Engineer: The target is a cytidylate kinase-like family protein from Eubacteriales.

Its sequence: MSGPFYAMKFPLGVGNTTRHDDIYYEQRKIITNIADRENCIIVGRCADYTLQDHDNILKIYIYAPYEARMRNCVDILKMKPDAAKKMISDVDKARASYHKHYAGYLPGDYEHMDFTINSASLGIDHSAEVIRDIVLKKFGDMM

The starting minibinder: KKKHFRIVIQFNDSDEDDDDDKVKIVRIKVGGRSFRAVSFSSGDAFKLAIKLQKLLAKKRKSK

Structure prediction before any mutation:
Amino acid sequence: MSGPFYAMKFPLGVGNTTRHDDIYYEQRKIITNIADRENCIIVGRCADYTLQDHDNILKIYIYAPYEARMRNCVDILKMKPDAAKKMISDVDKARASYHKHYAGYLPGDYEHMDFTINSASLGIDHSAEVIRDIVLKKFGDMM
Amino acid sequence: KKKHFRIVIQFNDSDEDDDDDKVKIVRIKVGGRSFRAVSFSSGDAFKLAIKLQKLLAKKRKSK
Repeated sequence: MSGPFYAMKFPLGVGNTTRHDDIYYEQRKIITNIADRENCIIVGRCADYTLQDHDNILKIYIYAPYEARMRNCVDILKMKPDAAKKMISDVDKARASYHKHYAGYLPGDYEHMDFTINSASLGIDHSAEVIRDIVLKKFGDMM
Repeated sequence: KKKHFRIVIQFNDSDEDDDDDKVKIVRIKVGGRSFRAVSFSSGDAFKLAIKLQKLLAKKRKSK
């Protein structure tokens, strides 16, 4: 029933409200608990910053160039081009603001990433294989 | 002292809403050991993380 109320719950972006901070710190606890207990892959939510002092960490930025993102939005997600442009701009600003606010640097900052991979160049499957090879090289003795 | 490794992925995909209430957790056990993928996105970065998890789940016995 409730329907569209969940469509605007927790916008990713600049928020200094107590609620946004509460969610961030709860997610930080989830990330830390998992990282302390098992081998893991964590996607998003400043996990690169949260876990930066953990041993045996590999930090990877996966990106697609703007034109590839537009093609995905328009051709795959069937968005009108102007809507796709606006969504990409809004999401990029929101992610940048969120990451800068909590971590103090932008997502993909090369001073804070071990590798940056253009996923549009390799495709998702080959990007995963490249990362697997990096993991085996760096952590193979732990597997 | 931890003997676990951690792979962290940041991303710029824009094809899905980043909903704070939605976290995707996928666990694979290999030989009784847990390997967890946790994503706060359901886009291409999540799909990549799942493919990576499966690739790292060892099955390369035969040959």

Analyst: All structures and binding outcomes here are computed, and none comes from a measurement.

Engineer: What does D13I do, in the loop after the binder's first strand?

Analyst: It outperforms the starting design in silico and becomes the template. The aspartate forms a salt bridge with target R95, whereas isoleucine lies against target I62, Y63 and A64. Binder N12 also gains backbone pairing with A64. Packing at this strand's end may be worth more than the charge pair.

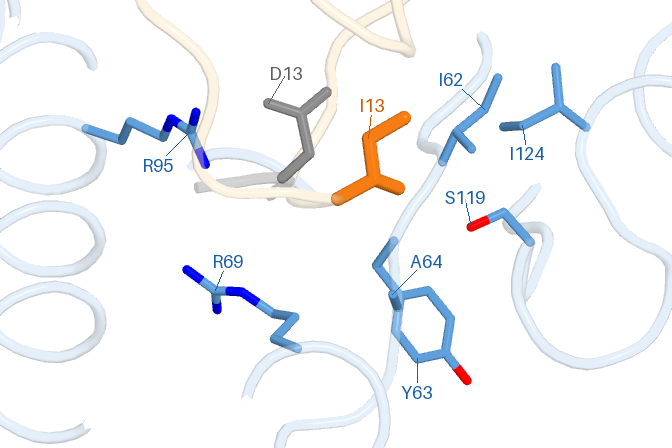
D13I near target I62, Y63, A64 and R95, with the old side chain gray, the new one orange and target residues blue. Only one of the repeated predictions is pictured each time, with dashes for its possible hydrogen bonds; the text counts only contacts that most of the models share.

Engineer: And D15T in that loop, with K59E in the binder's helix?

Analyst: The pair ranks about level, so the template stays. Threonine gives up a salt bridge to target R69 and rests on target M87, I88 and V91. Glutamate forms a salt bridge with target R132, where lysine has no steady partner. Gain and loss may cancel.

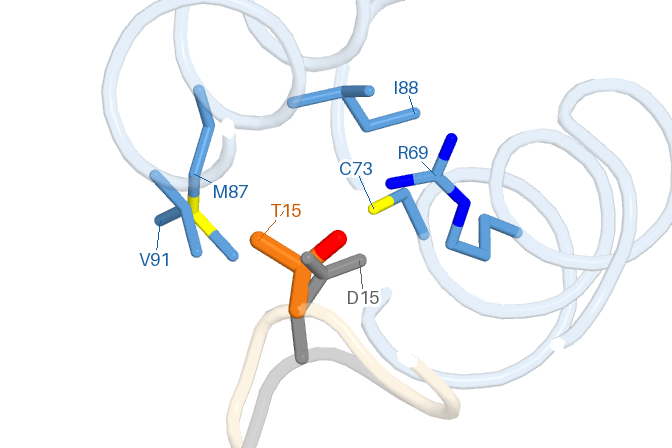
D15T with target R69, C73, M87, I88 and V91.

Engineer: Suppose K59E comes with the loop substitution S14D instead?

Analyst: Predicted binding is essentially unchanged, and neither is kept. Binder E59 again pairs with target R132, and binder D14 makes a backbone hydrogen bond to target R95. The added salt bridge brings no net benefit in either variant.

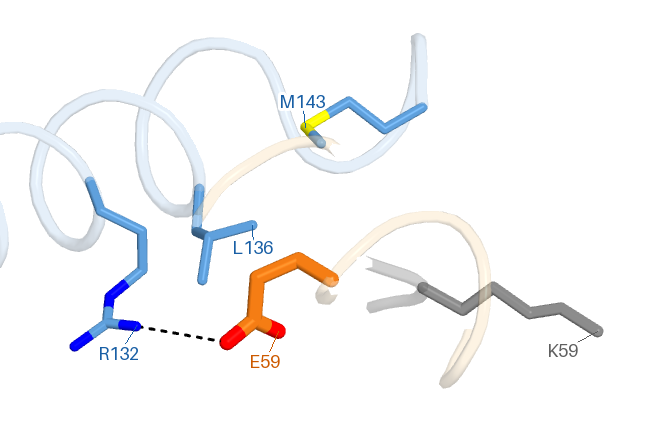
K59E with target R132, L136 and M143.

Engineer: What about R27K, on the binder's second strand?

Analyst: This variant ranks better and becomes the template. Arginine only grazes target E38, and lysine has no lasting target contact. Binder Q10 gains a hydrogen bond to target H99 elsewhere, but the local contacts don't explain the improvement.

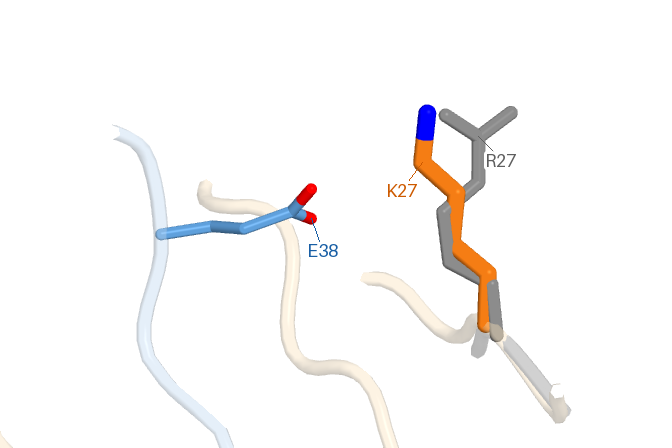
R27K with target E38.

Engineer: How does D20P in the long loop fare, alongside S39A on the third strand?

Analyst: Together they are predicted to bind far worse and are dropped. Proline swaps a marginal contact with target R45 for a backbone hydrogen bond to target Q27, while alanine meets target V43 as serine does. Proline might constrain the loop awkwardly, but neither substitution is isolated.

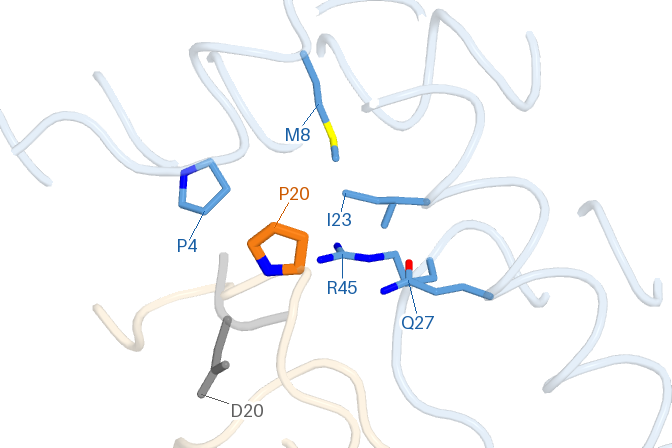
D20P near target I23, Q27 and R45, with the old binder laid onto the new pose.

Engineer: What happens with V38A, also on the third strand?

Analyst: It underperforms in silico, so the template keeps valine. Backbone pairing with target I41 and V43 survives, but alanine is too short to reach target I34 and I42. Losing that hydrophobic contact is the likely cost.

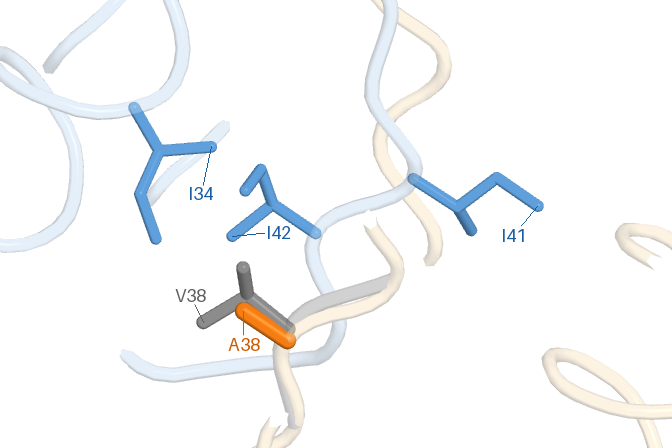
V38A with target I34, I41 and I42.

Engineer: And H4K, just before the binder's first strand?

Analyst: It is computed to be strongly unfavorable and is set aside. Lysine still lies against target R37 and E38 but lacks histidine's hydrogen bond to the R37 backbone. Binder V8 and I9 also lose some packing. These modest changes don't fully account for so large a drop.

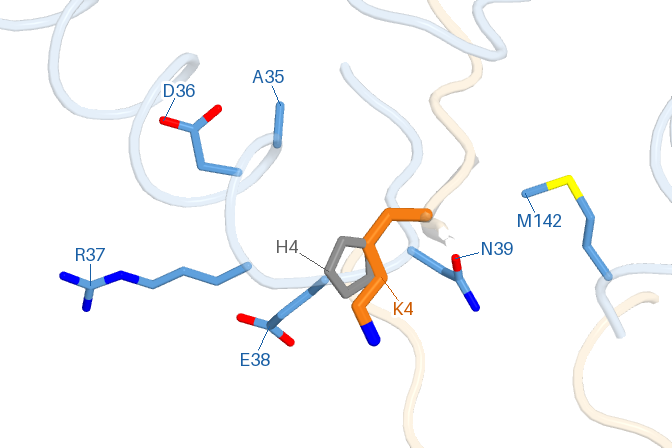
H4K with target D36, R37, E38 and N39.

Engineer: Within the first strand, what does I7T do?

Analyst: The variant ranks far worse, and isoleucine stays. Threonine preserves backbone pairing with target C40 and I42 but loses the side-chain contact with target I41 and V135. A smaller, polar residue probably leaves this hydrophobic site underfilled, with a hydroxyl that is costly to bury.

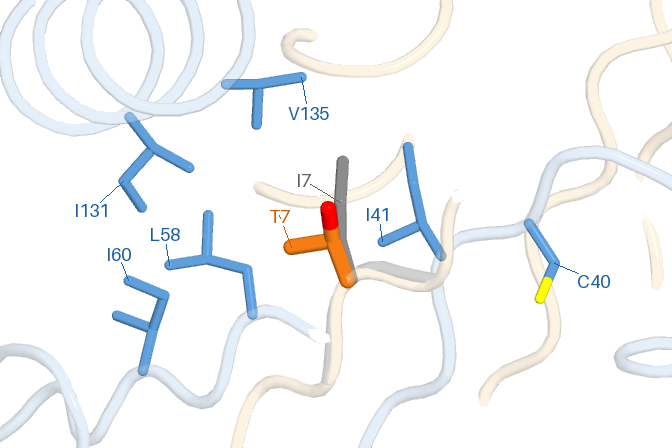
I7T with target C40, I41, I131 and V135.

Engineer: What about its neighbor, with R6N?

Analyst: Predicted binding is worse, and the template stands. Asparagine retains the strand pairing and a hydrogen bond to target A35. Although it picks up target I42, it loses arginine's packing on target C40, H54 and I57 and its hydrogen bond to the target D55 backbone. It may offer too little nonpolar surface.

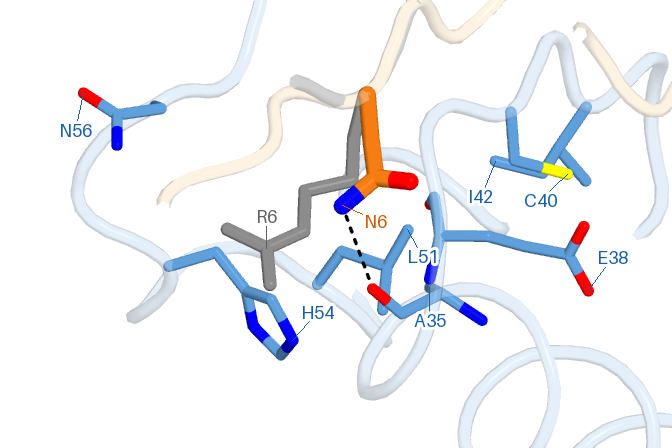
R6N with target A35, C40, I42, L51 and H54.

Engineer: How do two arginines fare, D21R in the long loop and A49R in the helix?

Analyst: They underperform badly in silico and are discarded. Binder R21 loses aspartate's faint contacts with target I23 and Q27. Binder R49 presses on target V43, which alanine only brushes, and binder I9 loses target I41. A bulky charge may disturb this hydrophobic area, though either substitution could be responsible.

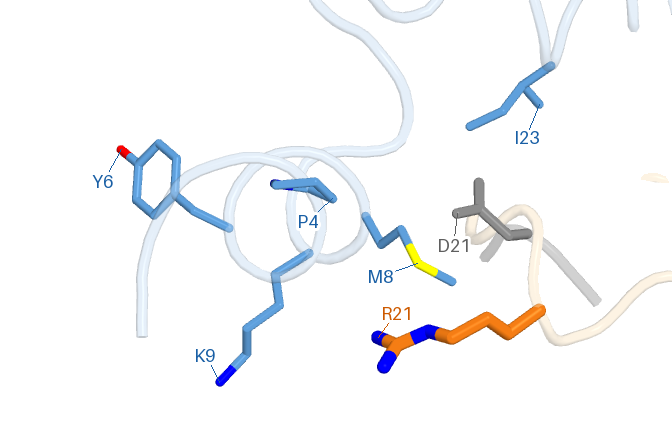
D21R with target M8, K9 and I23.

Engineer: And Q10G on the first strand, combined with I13R?

Analyst: That combination ranks about the same and isn't adopted. Glycine keeps backbone pairing with target I60 and I62 but loses glutamine's contacts with target G44, D48 and H99. Arginine trades isoleucine's packing for hydrogen bonds to target S119 and, through its backbone, R95. Either the effects offset each other or neither original side chain is essential.

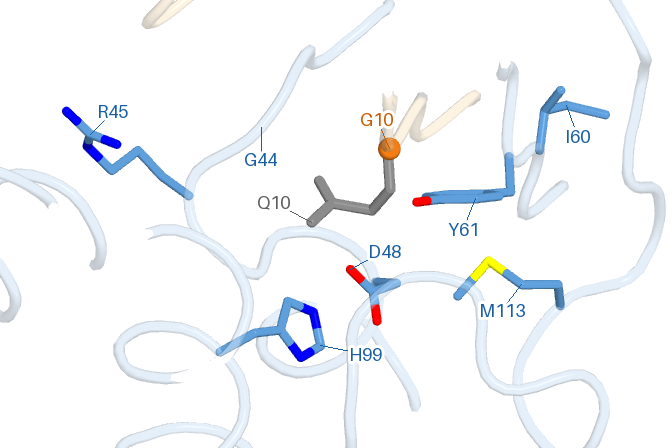
Q10G with target G44, D48, I60 and H99.

Engineer: What does L56D do in the binder's helix?

Analyst: It is predicted to bind much worse, so leucine remains. Leucine nestles against target R132, V135, L136 and M143, whereas aspartate makes only a salt bridge with R132. The charge pair apparently cannot replace coverage of this largely hydrophobic patch.

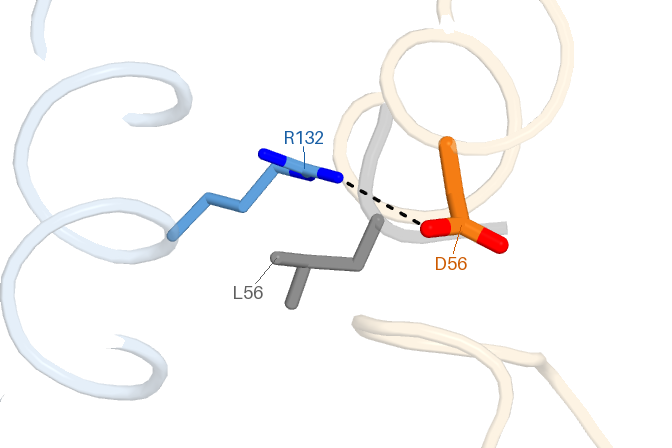
L56D with target R132, the old binder laid onto the new pose.

Engineer: What about I9H on the first strand with F35Q on the third?

Analyst: The pair is computed to be highly unfavorable and is not kept. In the template, binder I9 contacts target I41, V43 and I62, and binder F35 covers target N39, C40 and I41. The variant has no reliably predicted pose, so its contacts are unknown. More polar side chains plausibly suit these surfaces poorly, but the blame can't be divided.

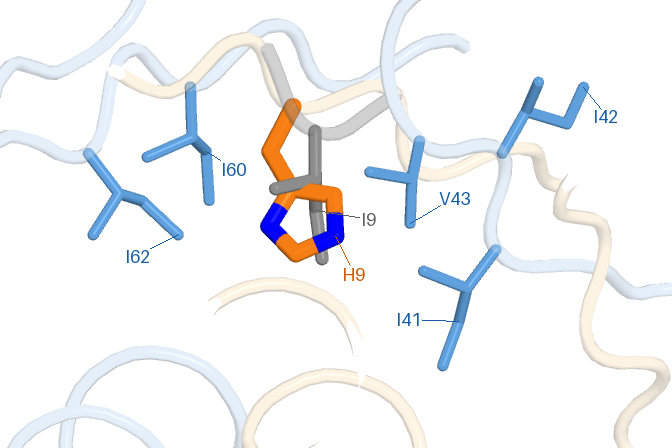
I9H with target I41, I42, V43, I60 and I62.

Engineer: Suppose V38A is paired with Q10I?

Analyst: This variant outperforms the template in silico, and both substitutions carry forward. Isoleucine loses glutamine's side-chain hydrogen bonds but holds on to target G44 and D48 and adds packing on target Y61, H99, P107 and M113. Binder A38 again misses target I34 and I42. Since V38A alone ranks worse, the gain probably comes from isoleucine filling this pocket.

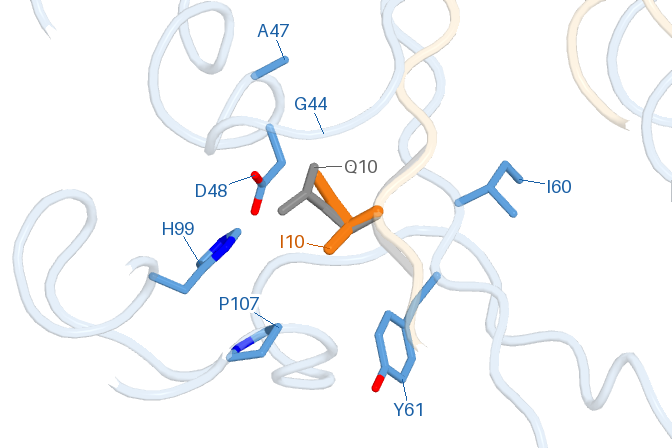
Q10I with target G44, D48, Y61, H99 and P107.

Engineer: From there, what do D17Q in the long loop and A38R do?

Analyst: They rank far worse, leaving the template as it is. Glutamine loses a backbone hydrogen bond to target R95, and arginine loses even the strand pairing with target I41 and V43. Arginine may be too bulky to let the strands meet, although its effect isn't isolated.

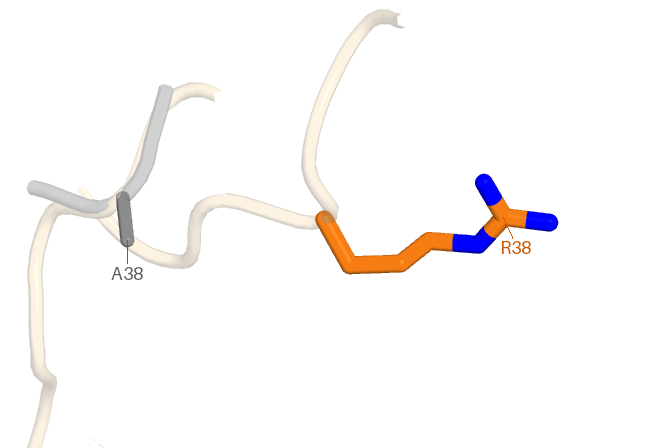
A38R with the old binder laid onto the new pose and no target residue close enough to be drawn.

Engineer: And R60M, near the end of the binder's helix?

Analyst: It is computed to be neutral and isn't retained. Both side chains rest on target M143, suggesting that a long flexible chain serves here with or without a charge.

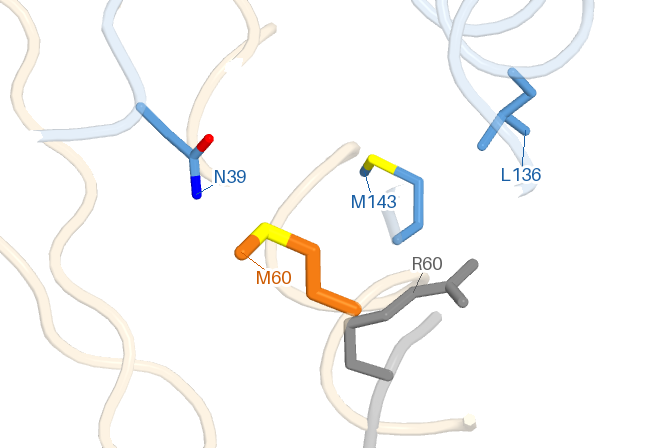
R60M with target N39, L136 and M143.

Engineer: What happens when H4K comes with R6I?

Analyst: The variant is predicted to bind about as well as the template, which stays. Lysine again lacks the hydrogen bond to target R37, so that loss is not always costly. Isoleucine gives up arginine's side-chain hydrogen bonds but keeps its packing on target A35, C40, H54 and I57. Set beside R6N, this suggests that nonpolar contact matters more than charge at binder position 6.

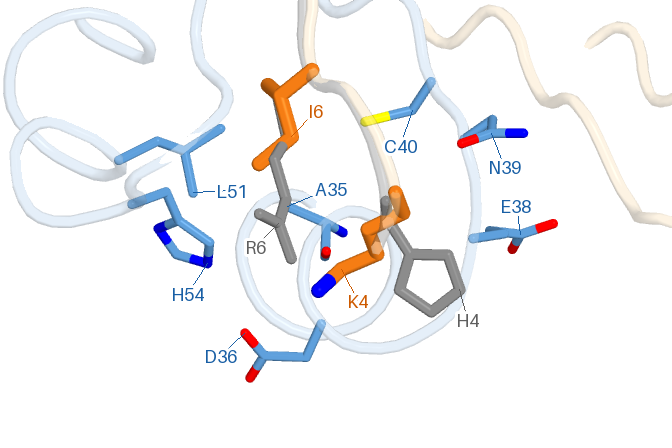
R6I and H4K with target A35, D36, E38, C40 and H54.

Engineer: How about V8Q on the first strand, with I13V?

Analyst: It underperforms by a wide margin in silico and is dropped. Glutamine keeps the strand pairing but loses target I57 and K59 while gaining target L51. Binder V13 still meets target I62 and Y63, and binder I10 and F11 lose some packing. A polar amide beside target A47 and L51 is the likelier problem, though the two substitutions aren't separated.

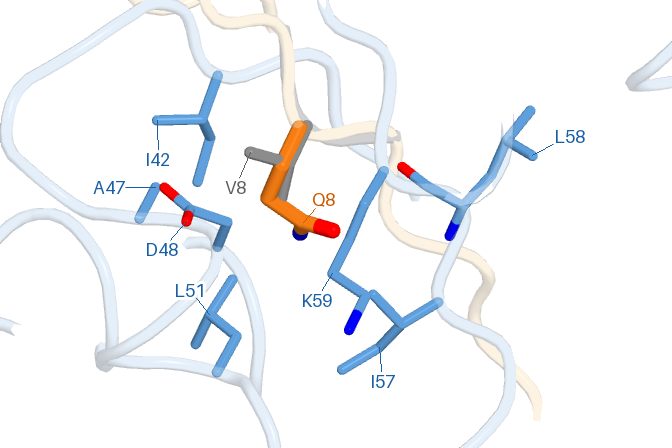
V8Q with target A47, D48, L51, I57 and K59.

Engineer: Which design comes out best overall?

Analyst: The template carrying Q10I, D13I, R27K and V38A. It ranks far better than the start and has a confidently predicted interface.

Its sequence: KKKHFRIVIIFNISDEDDDDDKVKIVKIKVGGRSFRAASFSSGDAFKLAIKLQKLLAKKRKSK

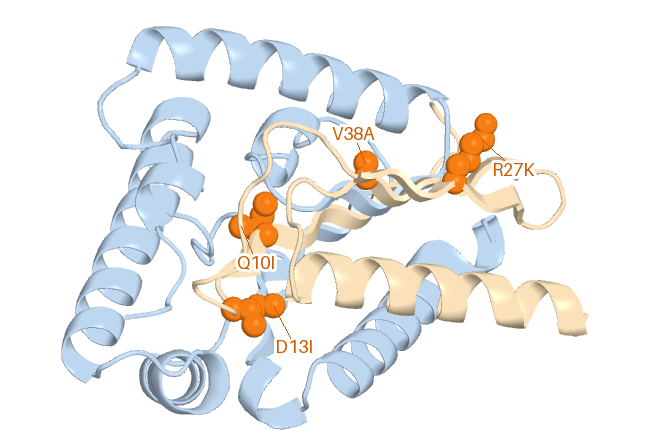
The final complex, with the target pale blue, the binder pale orange and side chains that differ from the start as orange spheres.

Engineer: So what does this target want from a binder?

Analyst: The predictions favor a first strand that pairs with target C40 to G44 on one side and L58 to A64 on the other, with the third strand pairing along target N39 to V43. That backbone needs hydrophobic support. The clearest cases are binder I7 against target I41 and V135, binder L56 against target V135, L136 and M143, and binder I10 in the pocket by target Y61, H99 and P107.

Paired substitutions suggest keeping binder V8, I9 and F35 nonpolar too. Binder position 6 appears to need a sizable aliphatic portion, and position 13 does better with isoleucine than aspartate. At position 38, valine ranks above alanine in the direct comparison, even though the best design carries alanine. Histidine is the safer choice at position 4, and lysine is favored at 27 for unclear reasons.

The predictions argue against polar residues in the hydrophobic sites, against trading leucine's packing for a salt bridge to target R132 and, more tentatively, against arginine at binder positions 38 and 49.